The target is TsaE from Alphaproteobacteria, a protein that helps make the tRNA modification threonylcarbamoyladenosine. The site combines a strand, its neighboring loops and parts of nearby helices, and the design facing it is a 91-residue minibinder.

Target sequence: MSKTVTVSDQTGTEALAARLAAIAKPGDVILMHGTLGMGKSAFCRAFIRAVADNPHEEVPSPTFTLVQIYELDRLPVWHFDLYRLSDPEEIHELDIEDAFADAVSLIEWPDRLEYLTPENRLDIHIEPGSTPDGRVFILEPSGDDWVTRIDQLAGEGV

Starting binder: QLTKEEAKEIRKESFSEIKNFFIEMMEELAERNPRFRVISKFPFSDDVEDFIEMLREVIELIENFYSDNEELQEKLEFFKELLEQLEEANR

The predicted pose of the binder on its target:
């Protein structure tokens, strides 16, 4: 069952990212959907900074590296940007099996995964909100564990 | 005035230099933060849109992660002017 979270500004985006970071576990796959400029990278940066417990953690764009790894004490995070991936078979060169086994995977442009898309995952769709910096986040869990965690997140309020 | 083929050849040479500069900055970020690693890089594309985007990435790296590096800050104006010229020519 999908859940909708509406935020009015960048601070709201950062709060949602921190909330999801707090419940994240090794093996989690989070797919970021949204058109260019919707804030996928800003969400991912805030997520990584929340796991690092450091608002100044250096989080450069993975646009031309495809994958960047943050070996953070609490939880390793792999940040993928698959926009320039032309063939799903190329994903094997990015060690994605290691990420899916031991880390949280934040994946921008996840349609490039095609048949490699994990059945247990969280899809986050970002749409424009009612203010210039406002956004609507649609959280779509797949798999029983994610469904339970997202239900609990919504019940506690964000 | 440059032909489209002459501009493409100039962009190709400049892209190699900008790509190397990007790689050096990413390697330095990884050296100064041992928790941060990069697994792979992509083959060079001679697509003008990739060159423009790579230049944007270099500018963002300098602005966000090298604010204390005076040499890189001095180059920033040149990179921004180059970006503007390329975006205009690519219209």
């Amino acid at each position: 069952m999908s859940k909708t979270v509406t935020v009015s500004d960048q601070t709201g985006t950062e709060a949602l990212a921190a909330r999801l970071a707090a419940i994240a576990k090794p093996g989690d796959v989070i797919l970021m959907h949204g058109t260019l400029g919707m804030g996928k990278s800003a969400f991912c940066r805030a997520f990584i900074r929340a796991v690092a417990d450091n608002p100044h953690e250096e989080v450069p764009s993975p646009t031309f590296t495809l994958v960047q790894i943050y070996e953070l004490d609490r939880l390793p995070v792999w940040h993928f940007d698959l926009y320039r991936l032309s063939d799903p078979e190329e994903i094997h060169e990015l060690d994605i099996e290691d990420a899916f086994a031991d880390a949280v995977s934040l994946i921008e442009w996840p349609d490039r995964l095609e048949y490699l898309t994990p059945e247990n995952r969280l899809d986050i769709h970002i749409e424009p909100g009612s203010t210039p910096d406002g956004r609507v986040f649609i959280l779509e869990p797949s798999g029983d564990d994610w469904v339970t965690r997202i239900d609990q997140l919504a019940g506690e309020g964000v | 005035q440059l032909t489209k083929e002459e501009a493409k050849e100039i962009r190709k040479e400049s892209f190699s230099e900008i790509k190397n500069f990007f790689i050096e900055m990413m390697e330095e970020l990884a050296e100064r933060n041992p928790r941060f690693r990069v697994i792979s890089k992509f083959p060079f594309s001679d697509d003008v849109e990739d060159f423009i985007e790579m230049l944007r990435e270099v500018i963002e790296l300098i602005e966000n992660f090298y604010s204390d590096n005076e040499e890189l800050q001095e180059k920033l104006e040149f990179f921004k002017e180059l970006l503007e010229q390329l975006e205009e020519a690519n219209r």

All structures and outcomes here are computed from models of the interface, not measured. Each design makes replacements in the binder's parent sequence, the best so far, and is compared with it.

What does Phe36Tyr do, given that this binder strand residue rests against target Pro60, Gln68 and Tyr70?

Prediction: Computed binding goes down. Tyrosine keeps the packing and hydrogen-bonds to Gln68, but binder Ser40 loses its bond to the target's Thr65 backbone, and other contacts shift. Accommodating the hydroxyl may cost more than its new bond returns.

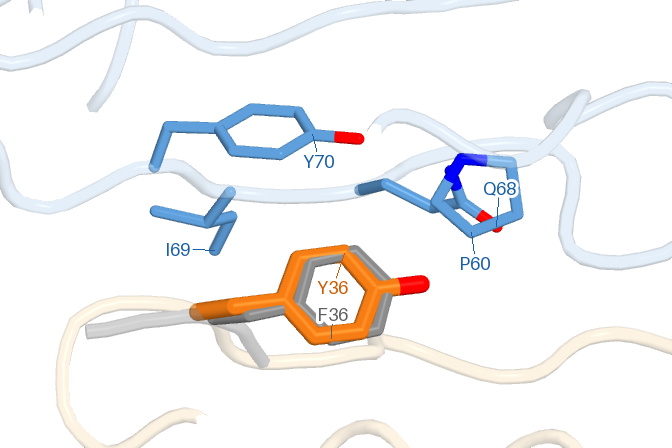
Phe36Tyr beside target Pro60, Gln68 and Tyr70, with the old side chain gray, the new one orange and target residues blue. Each close-up shows one of several predicted models, with close polar atoms joined by dashes; the text goes by what most predictions agree on, which may be fewer bonds.

How does Asn33Ser/Arg35Phe/Glu53Tyr fare? In a binder loop, Asn33 hydrogen-bonds to target Glu57, while Arg35 lies against target Glu71 and pairs with its backbone. Glu53, in the second helix, touches target Phe64.

Prediction: Computed binding falls sharply, and no reliable pose emerges. Losing polar groups beside acidic target residues may hurt, but the three effects cannot be separated.

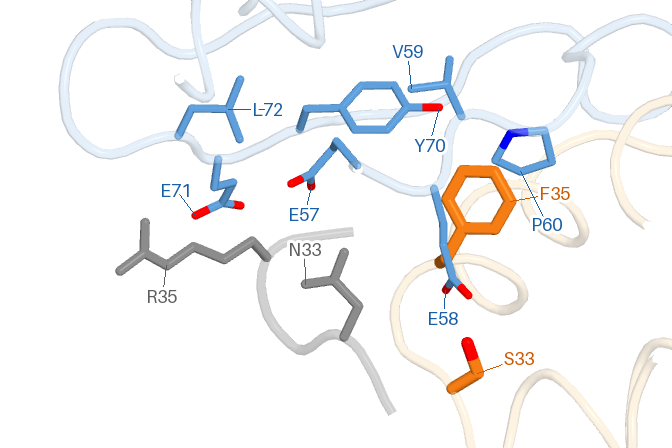
Overlay of Asn33Ser and Arg35Phe near target Glu57 and Glu71.

What about Phe65Tyr, in the binder's second helix, where the ring lies on target Glu58, Val59 and Pro60?

Prediction: Computed binding goes up, and this becomes the parent sequence. The ring keeps its contacts and adds a hydrogen bond to the Val59 backbone, which probably offers the hydroxyl a ready partner. Binder Arg35 also gains a salt bridge to target Glu57, and binder Pro43 meets target Phe64.

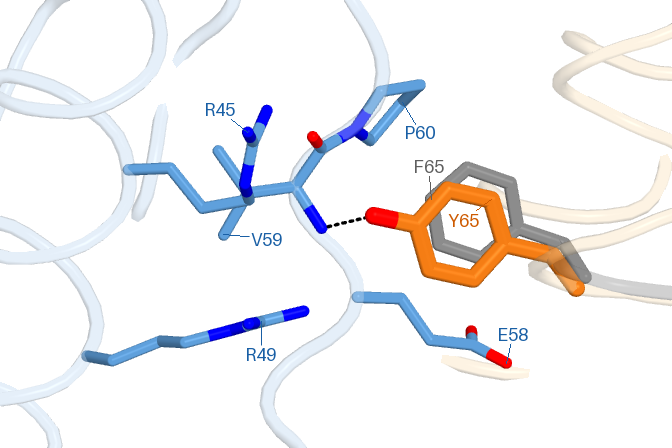
Phe65Tyr with target Glu58, Val59 and Pro60.

What follows from Arg35His/Ser40Glu/Met54Leu? Arg35 now contacts target Glu57, Glu71 and Leu72. Ser40, in a loop, bonds to the target's Thr65 backbone, and Met54, in the second helix, touches target Phe64.

Prediction: There is a large drop in computed binding, with no dependable pose. Three contact points change together, so none can take the blame alone.

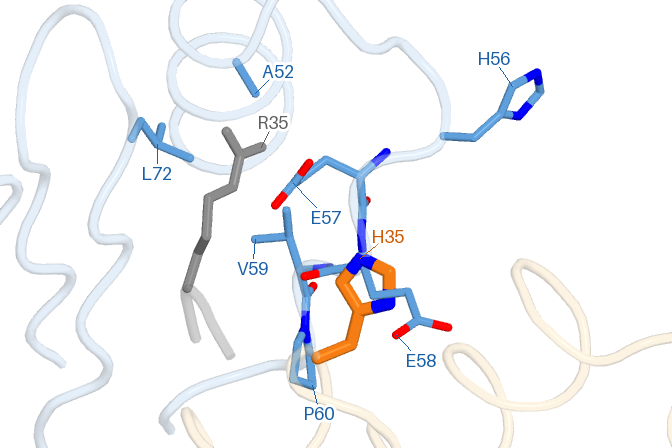
Overlay of Arg35His near target Glu57 and Leu72.

Does Phe42Tyr matter, at a binder loop position that leans on target Thr65?

Prediction: Computed binding holds about level, and the parent sequence stays. Tyrosine still touches Thr65, and its hydroxyl finds no target partner. Binder Arg35 loses its salt bridge at little apparent cost.

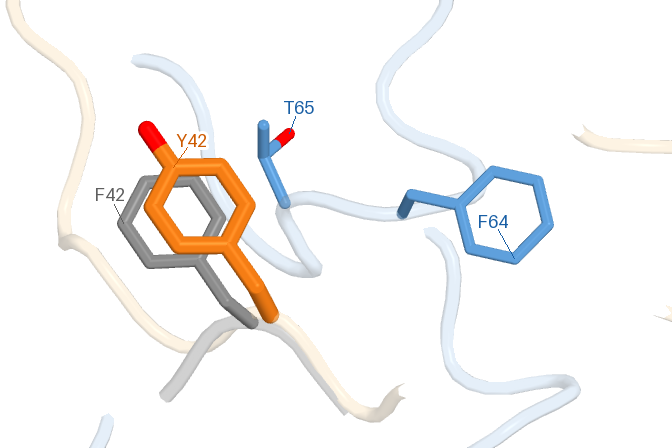
Phe42Tyr beside target Phe64 and Thr65.

And Phe22Tyr, in the binder's first helix, where the ring meets target Phe64 and Thr65?

Prediction: Again computed binding hardly moves, so the replacement is not kept. Both contacts remain, suggesting that either aromatic ring serves here.

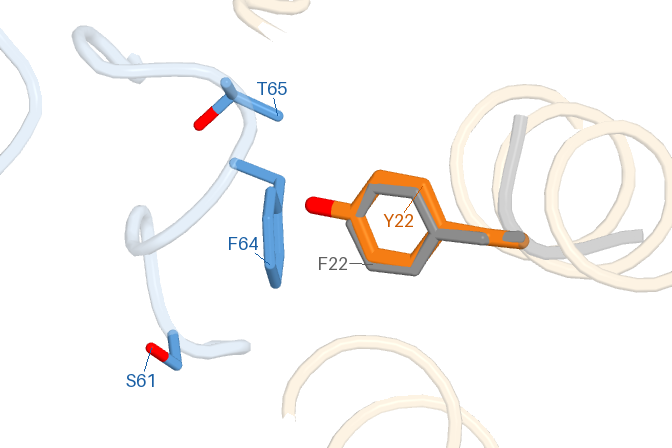
Phe22Tyr beside target Phe64 and Thr65.

What happens with Arg35His/Phe78Leu? Arg35 has its salt bridge to target Glu57, while Phe78, in the third helix, has no consistent target contact.

Prediction: Computed binding goes far down. The binder adopts another pose, with His35 against target Leu94 and Leu78 still out of contact. Either the altered loop or a change in the binder's own packing could be responsible.

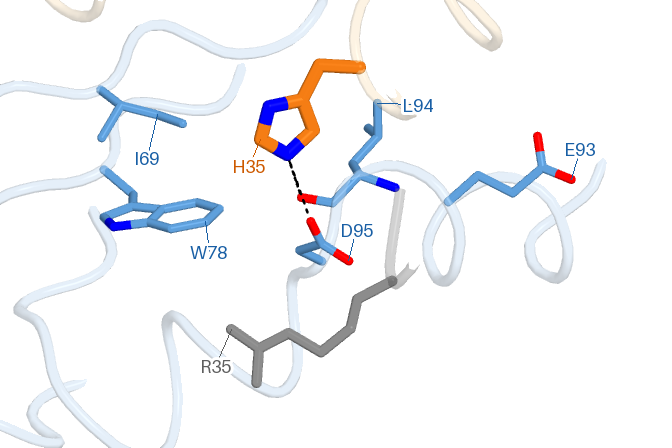
Arg35His near target Leu94, with the earlier binder overlaid.

How does Arg35His/Phe42Tyr compare, changing the loop residues that meet target Glu57, Glu71 and Leu72 on one hand and Thr65 on the other?

Prediction: Down goes computed binding, and the pose changes. His35 reaches target Leu94 and the Thr65 backbone, while Tyr42 moves to target Arg84. Since Phe42Tyr alone is neutral, histidine seems to unsettle this particular background.

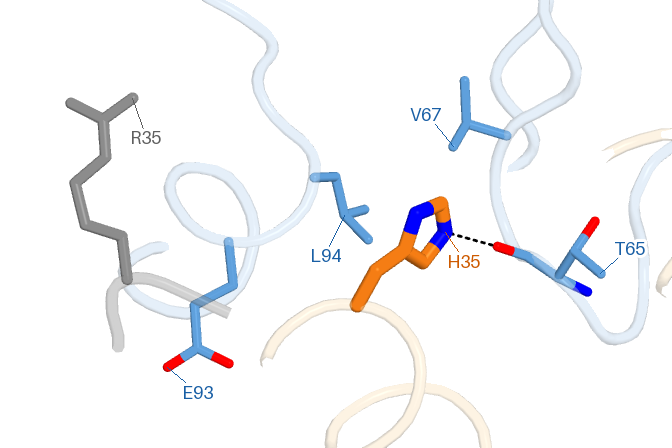
Arg35His near target Thr65 and Leu94, with the earlier binder overlaid.

What is the effect of Leu29Tyr, where the binder's first helix presses on target Pro60?

Prediction: Computed binding drops steeply, leaving no trustworthy pose. Binder residues 26, 36 and 65 also surround Pro60, so a larger ring may lack room.

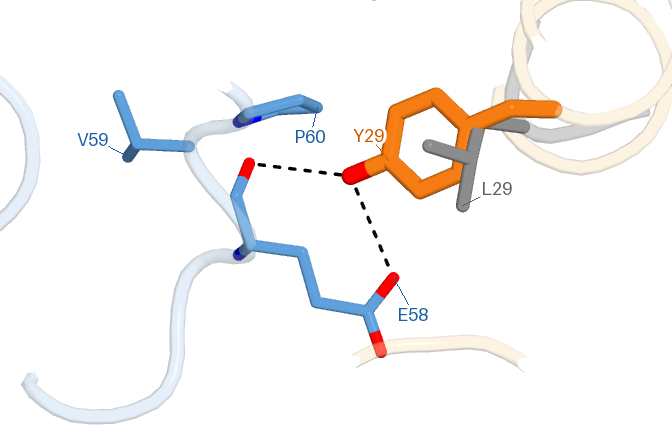
Leu29Tyr with target Glu58, Val59 and Pro60.

What of Met26Ile, one helical turn away and also touching target Pro60?

Prediction: This too sends computed binding far down, without a settled pose. Isoleucine branches near the backbone and may fit these surroundings less easily than flexible methionine.

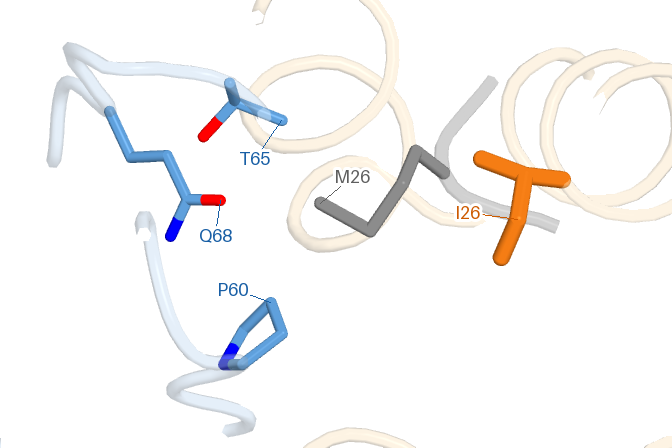
Overlay of Met26Ile near target Pro60 and Thr65.

How does Met54Leu do by itself, at the second helix's contact with target Phe64?

Prediction: The loss in computed binding is large. Leu54 still touches Phe64, but the binder sits differently. Methionine's longer, unbranched chain may be what fits the ring in the original pose.

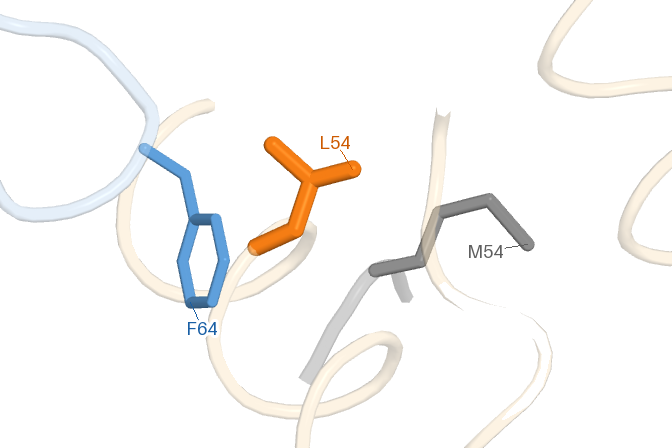
Met54Leu beside target Phe64, with the earlier binder overlaid.

What does Arg35Gln do to the loop position that meets target Glu57, Glu71 and Leu72?

Prediction: Computed binding goes down heavily, and the model cannot place the binder with confidence. Lost charge is probably not the whole explanation, since the salt bridge disappears harmlessly with Phe42Tyr. Side-chain packing may matter too.

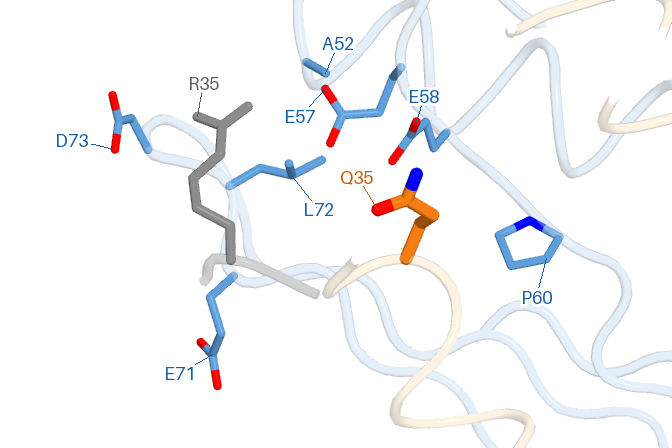
Overlay of Arg35Gln near target Glu57, Glu71 and Leu72.

And Arg32Met/Arg35Glu? Arg32, in the first helix, forms a salt bridge with target Glu58, as Arg35 does with target Glu57.

Prediction: Computed binding plunges, with no credible pose. Removing two positive charges and adding a negative one plausibly causes repulsion at this acidic patch, though neither replacement is isolated.

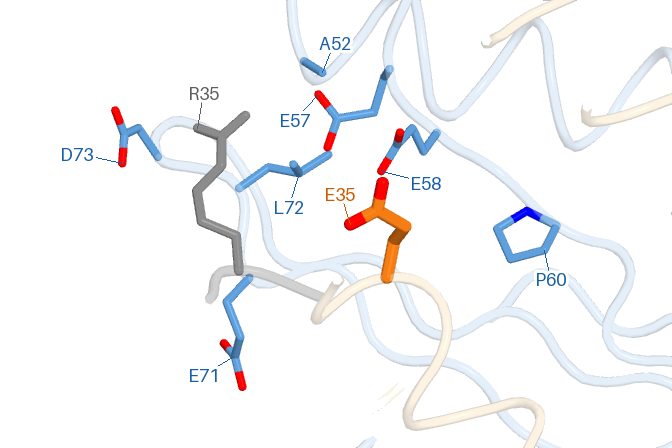
Overlay of Arg35Glu near target Glu57, Glu58 and Glu71.

Where does Ala30Gln/Phe42Tyr lead? Ala30, in the first helix, makes no steady target contact, and Phe42 touches target Thr65.

Prediction: Computed binding rises, and both replacements enter the parent sequence. Tyr42 stays on Thr65, Gln30 has no steady target partner, and binder Arg35 loses its salt bridge. The neutral result for Phe42Tyr alone points to Gln30, at least alongside Tyr42, but the contacts do not explain the gain.

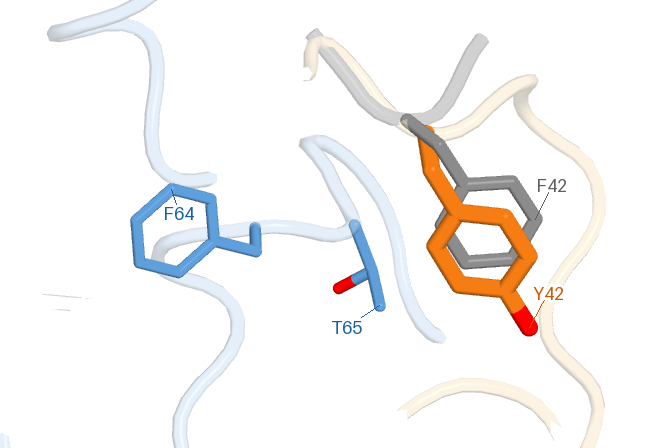
Phe42Tyr next to target Phe64 and Thr65.

What comes of Arg37His/Val38Met in the binder's strand? Arg37 packs against target Ile69, pairs with its backbone and forms a salt bridge with target Glu71. Val38 touches target Thr65.

Prediction: Computed binding is much lower, and the pose is unresolved. Histidine lacks arginine's reach and dependable charge, while methionine is longer than valine and less inclined to form strands. Either could disturb the pairing.

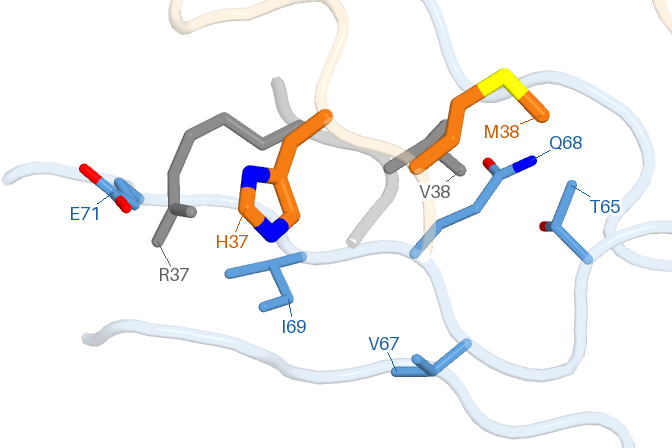
Arg37His/Val38Met with target Thr65, Ile69 and Glu71.

How about Arg32Lys/Ile39Val? Arg32 pairs with target Glu58, and Ile39, in the strand, contacts target Val67, Ile69, Trp78 and Asp95.

Prediction: Computed binding declines. Lys32 keeps the salt bridge, and Val39 gains a backbone bond to Val67 but no longer reaches Trp78 or Asp95. That lost packing may outweigh small gains elsewhere, although lysine could also contribute.

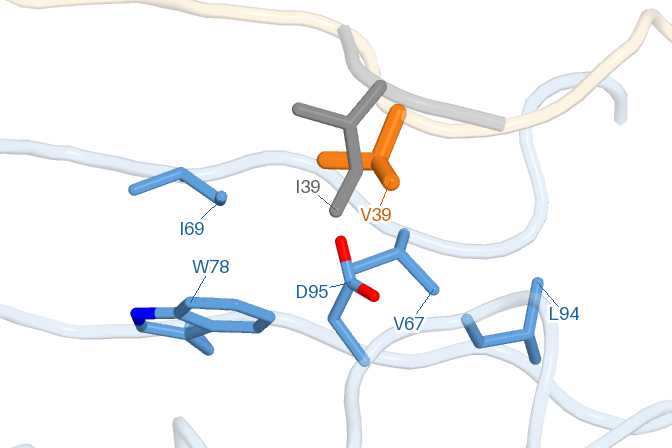
Ile39Val with target Val67, Ile69, Trp78 and Asp95.

What does Phe36Ile/Ile39Leu/Glu53Trp bring? Phe36 rests on target Pro60, Gln68 and Tyr70, Ile39 on the patch around target Ile69 and Trp78, and Glu53 on target Phe64.

Prediction: Computed binding goes down a long way. Ile36 retains only Tyr70, and Leu39 only Val67, now with a backbone bond. Trp53 spreads over target Leu36, Thr63, Phe64 and Tyr83, but this apparently cannot offset the thinner packing along the strand.

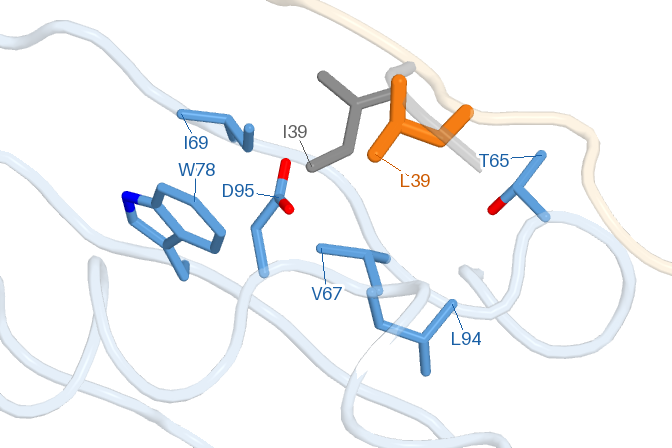
Ile39Leu with target Val67, Ile69 and Trp78.

What happens with Phe22Tyr/Met26Ile/Arg35His? Phe22 touches target Phe64 and Thr65, Met26 touches target Pro60, and Arg35 lies against target Glu71 and Leu72.

Prediction: Computed binding goes up, and all three are kept. Tyr22 touches only Phe64, while Ile26 spans Pro60 and Thr65. His35 preserves the Glu71 and Leu72 contacts and hydrogen-bonds to target Glu57, as binder Asn33 switches to target Glu58. Ile26 and His35 accompanied losses earlier, so their fit probably depends on their neighbors, possibly including Tyr22 or Gln30. No single replacement can be credited.

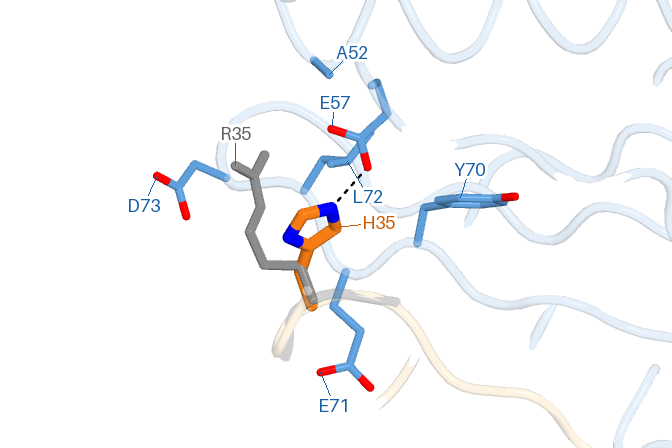
Arg35His with target Glu57, Glu71 and Leu72.

This design is the best overall, carrying Phe22Tyr/Met26Ile/Ala30Gln/Arg35His/Phe42Tyr/Phe65Tyr. Its computed binding is far above the starting binder's, and its interface is confidently modelled.

Final binder: QLTKEEAKEIRKESFSEIKNFYIEMIEELQERNPHFRVISKYPFSDDVEDFIEMLREVIELIENYYSDNEELQEKLEFFKELLEQLEEANR

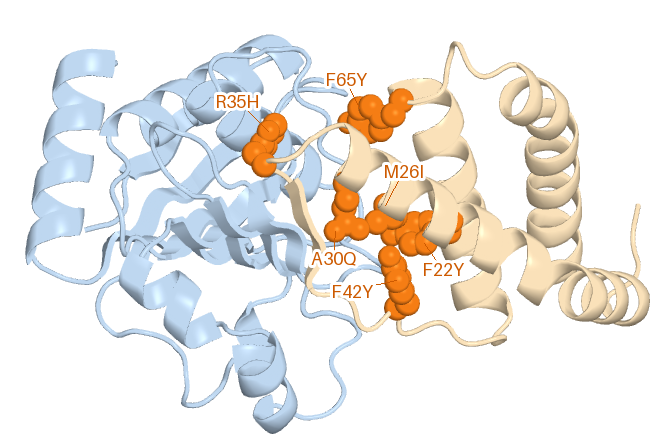
The final complex, with the target pale blue, the binder pale orange and side chains that differ from the start as orange spheres.

For this target, the predictions favor a binder strand paired with the target backbone at Val67, Ile69 and Glu71. That strand does best with Phe36 against target Pro60 and Tyr70, Arg37 reaching target Glu71, and Ile39 covering the hydrophobic patch around target Trp78. Target Pro60 is best surrounded by aliphatic side chains at binder positions 26 and 29, plus Tyr65, whose hydroxyl can bond to the target's Val59 backbone. Target Phe64 suits an aromatic ring at binder position 22 and methionine at 54.

Around these contacts, the models favor a positive charge at binder position 32 for target Glu58, arginine or histidine at 35 depending on context, and binder Asp50 opposite target Arg84. They disfavor tyrosine at 29 or 36, leucine at 54, glutamine at 35, and combinations that thin the strand's packing or put negative charge by the acidic loop. Ile26 and His35 are favored only in the final combination, so they are best carried together with its other replacements.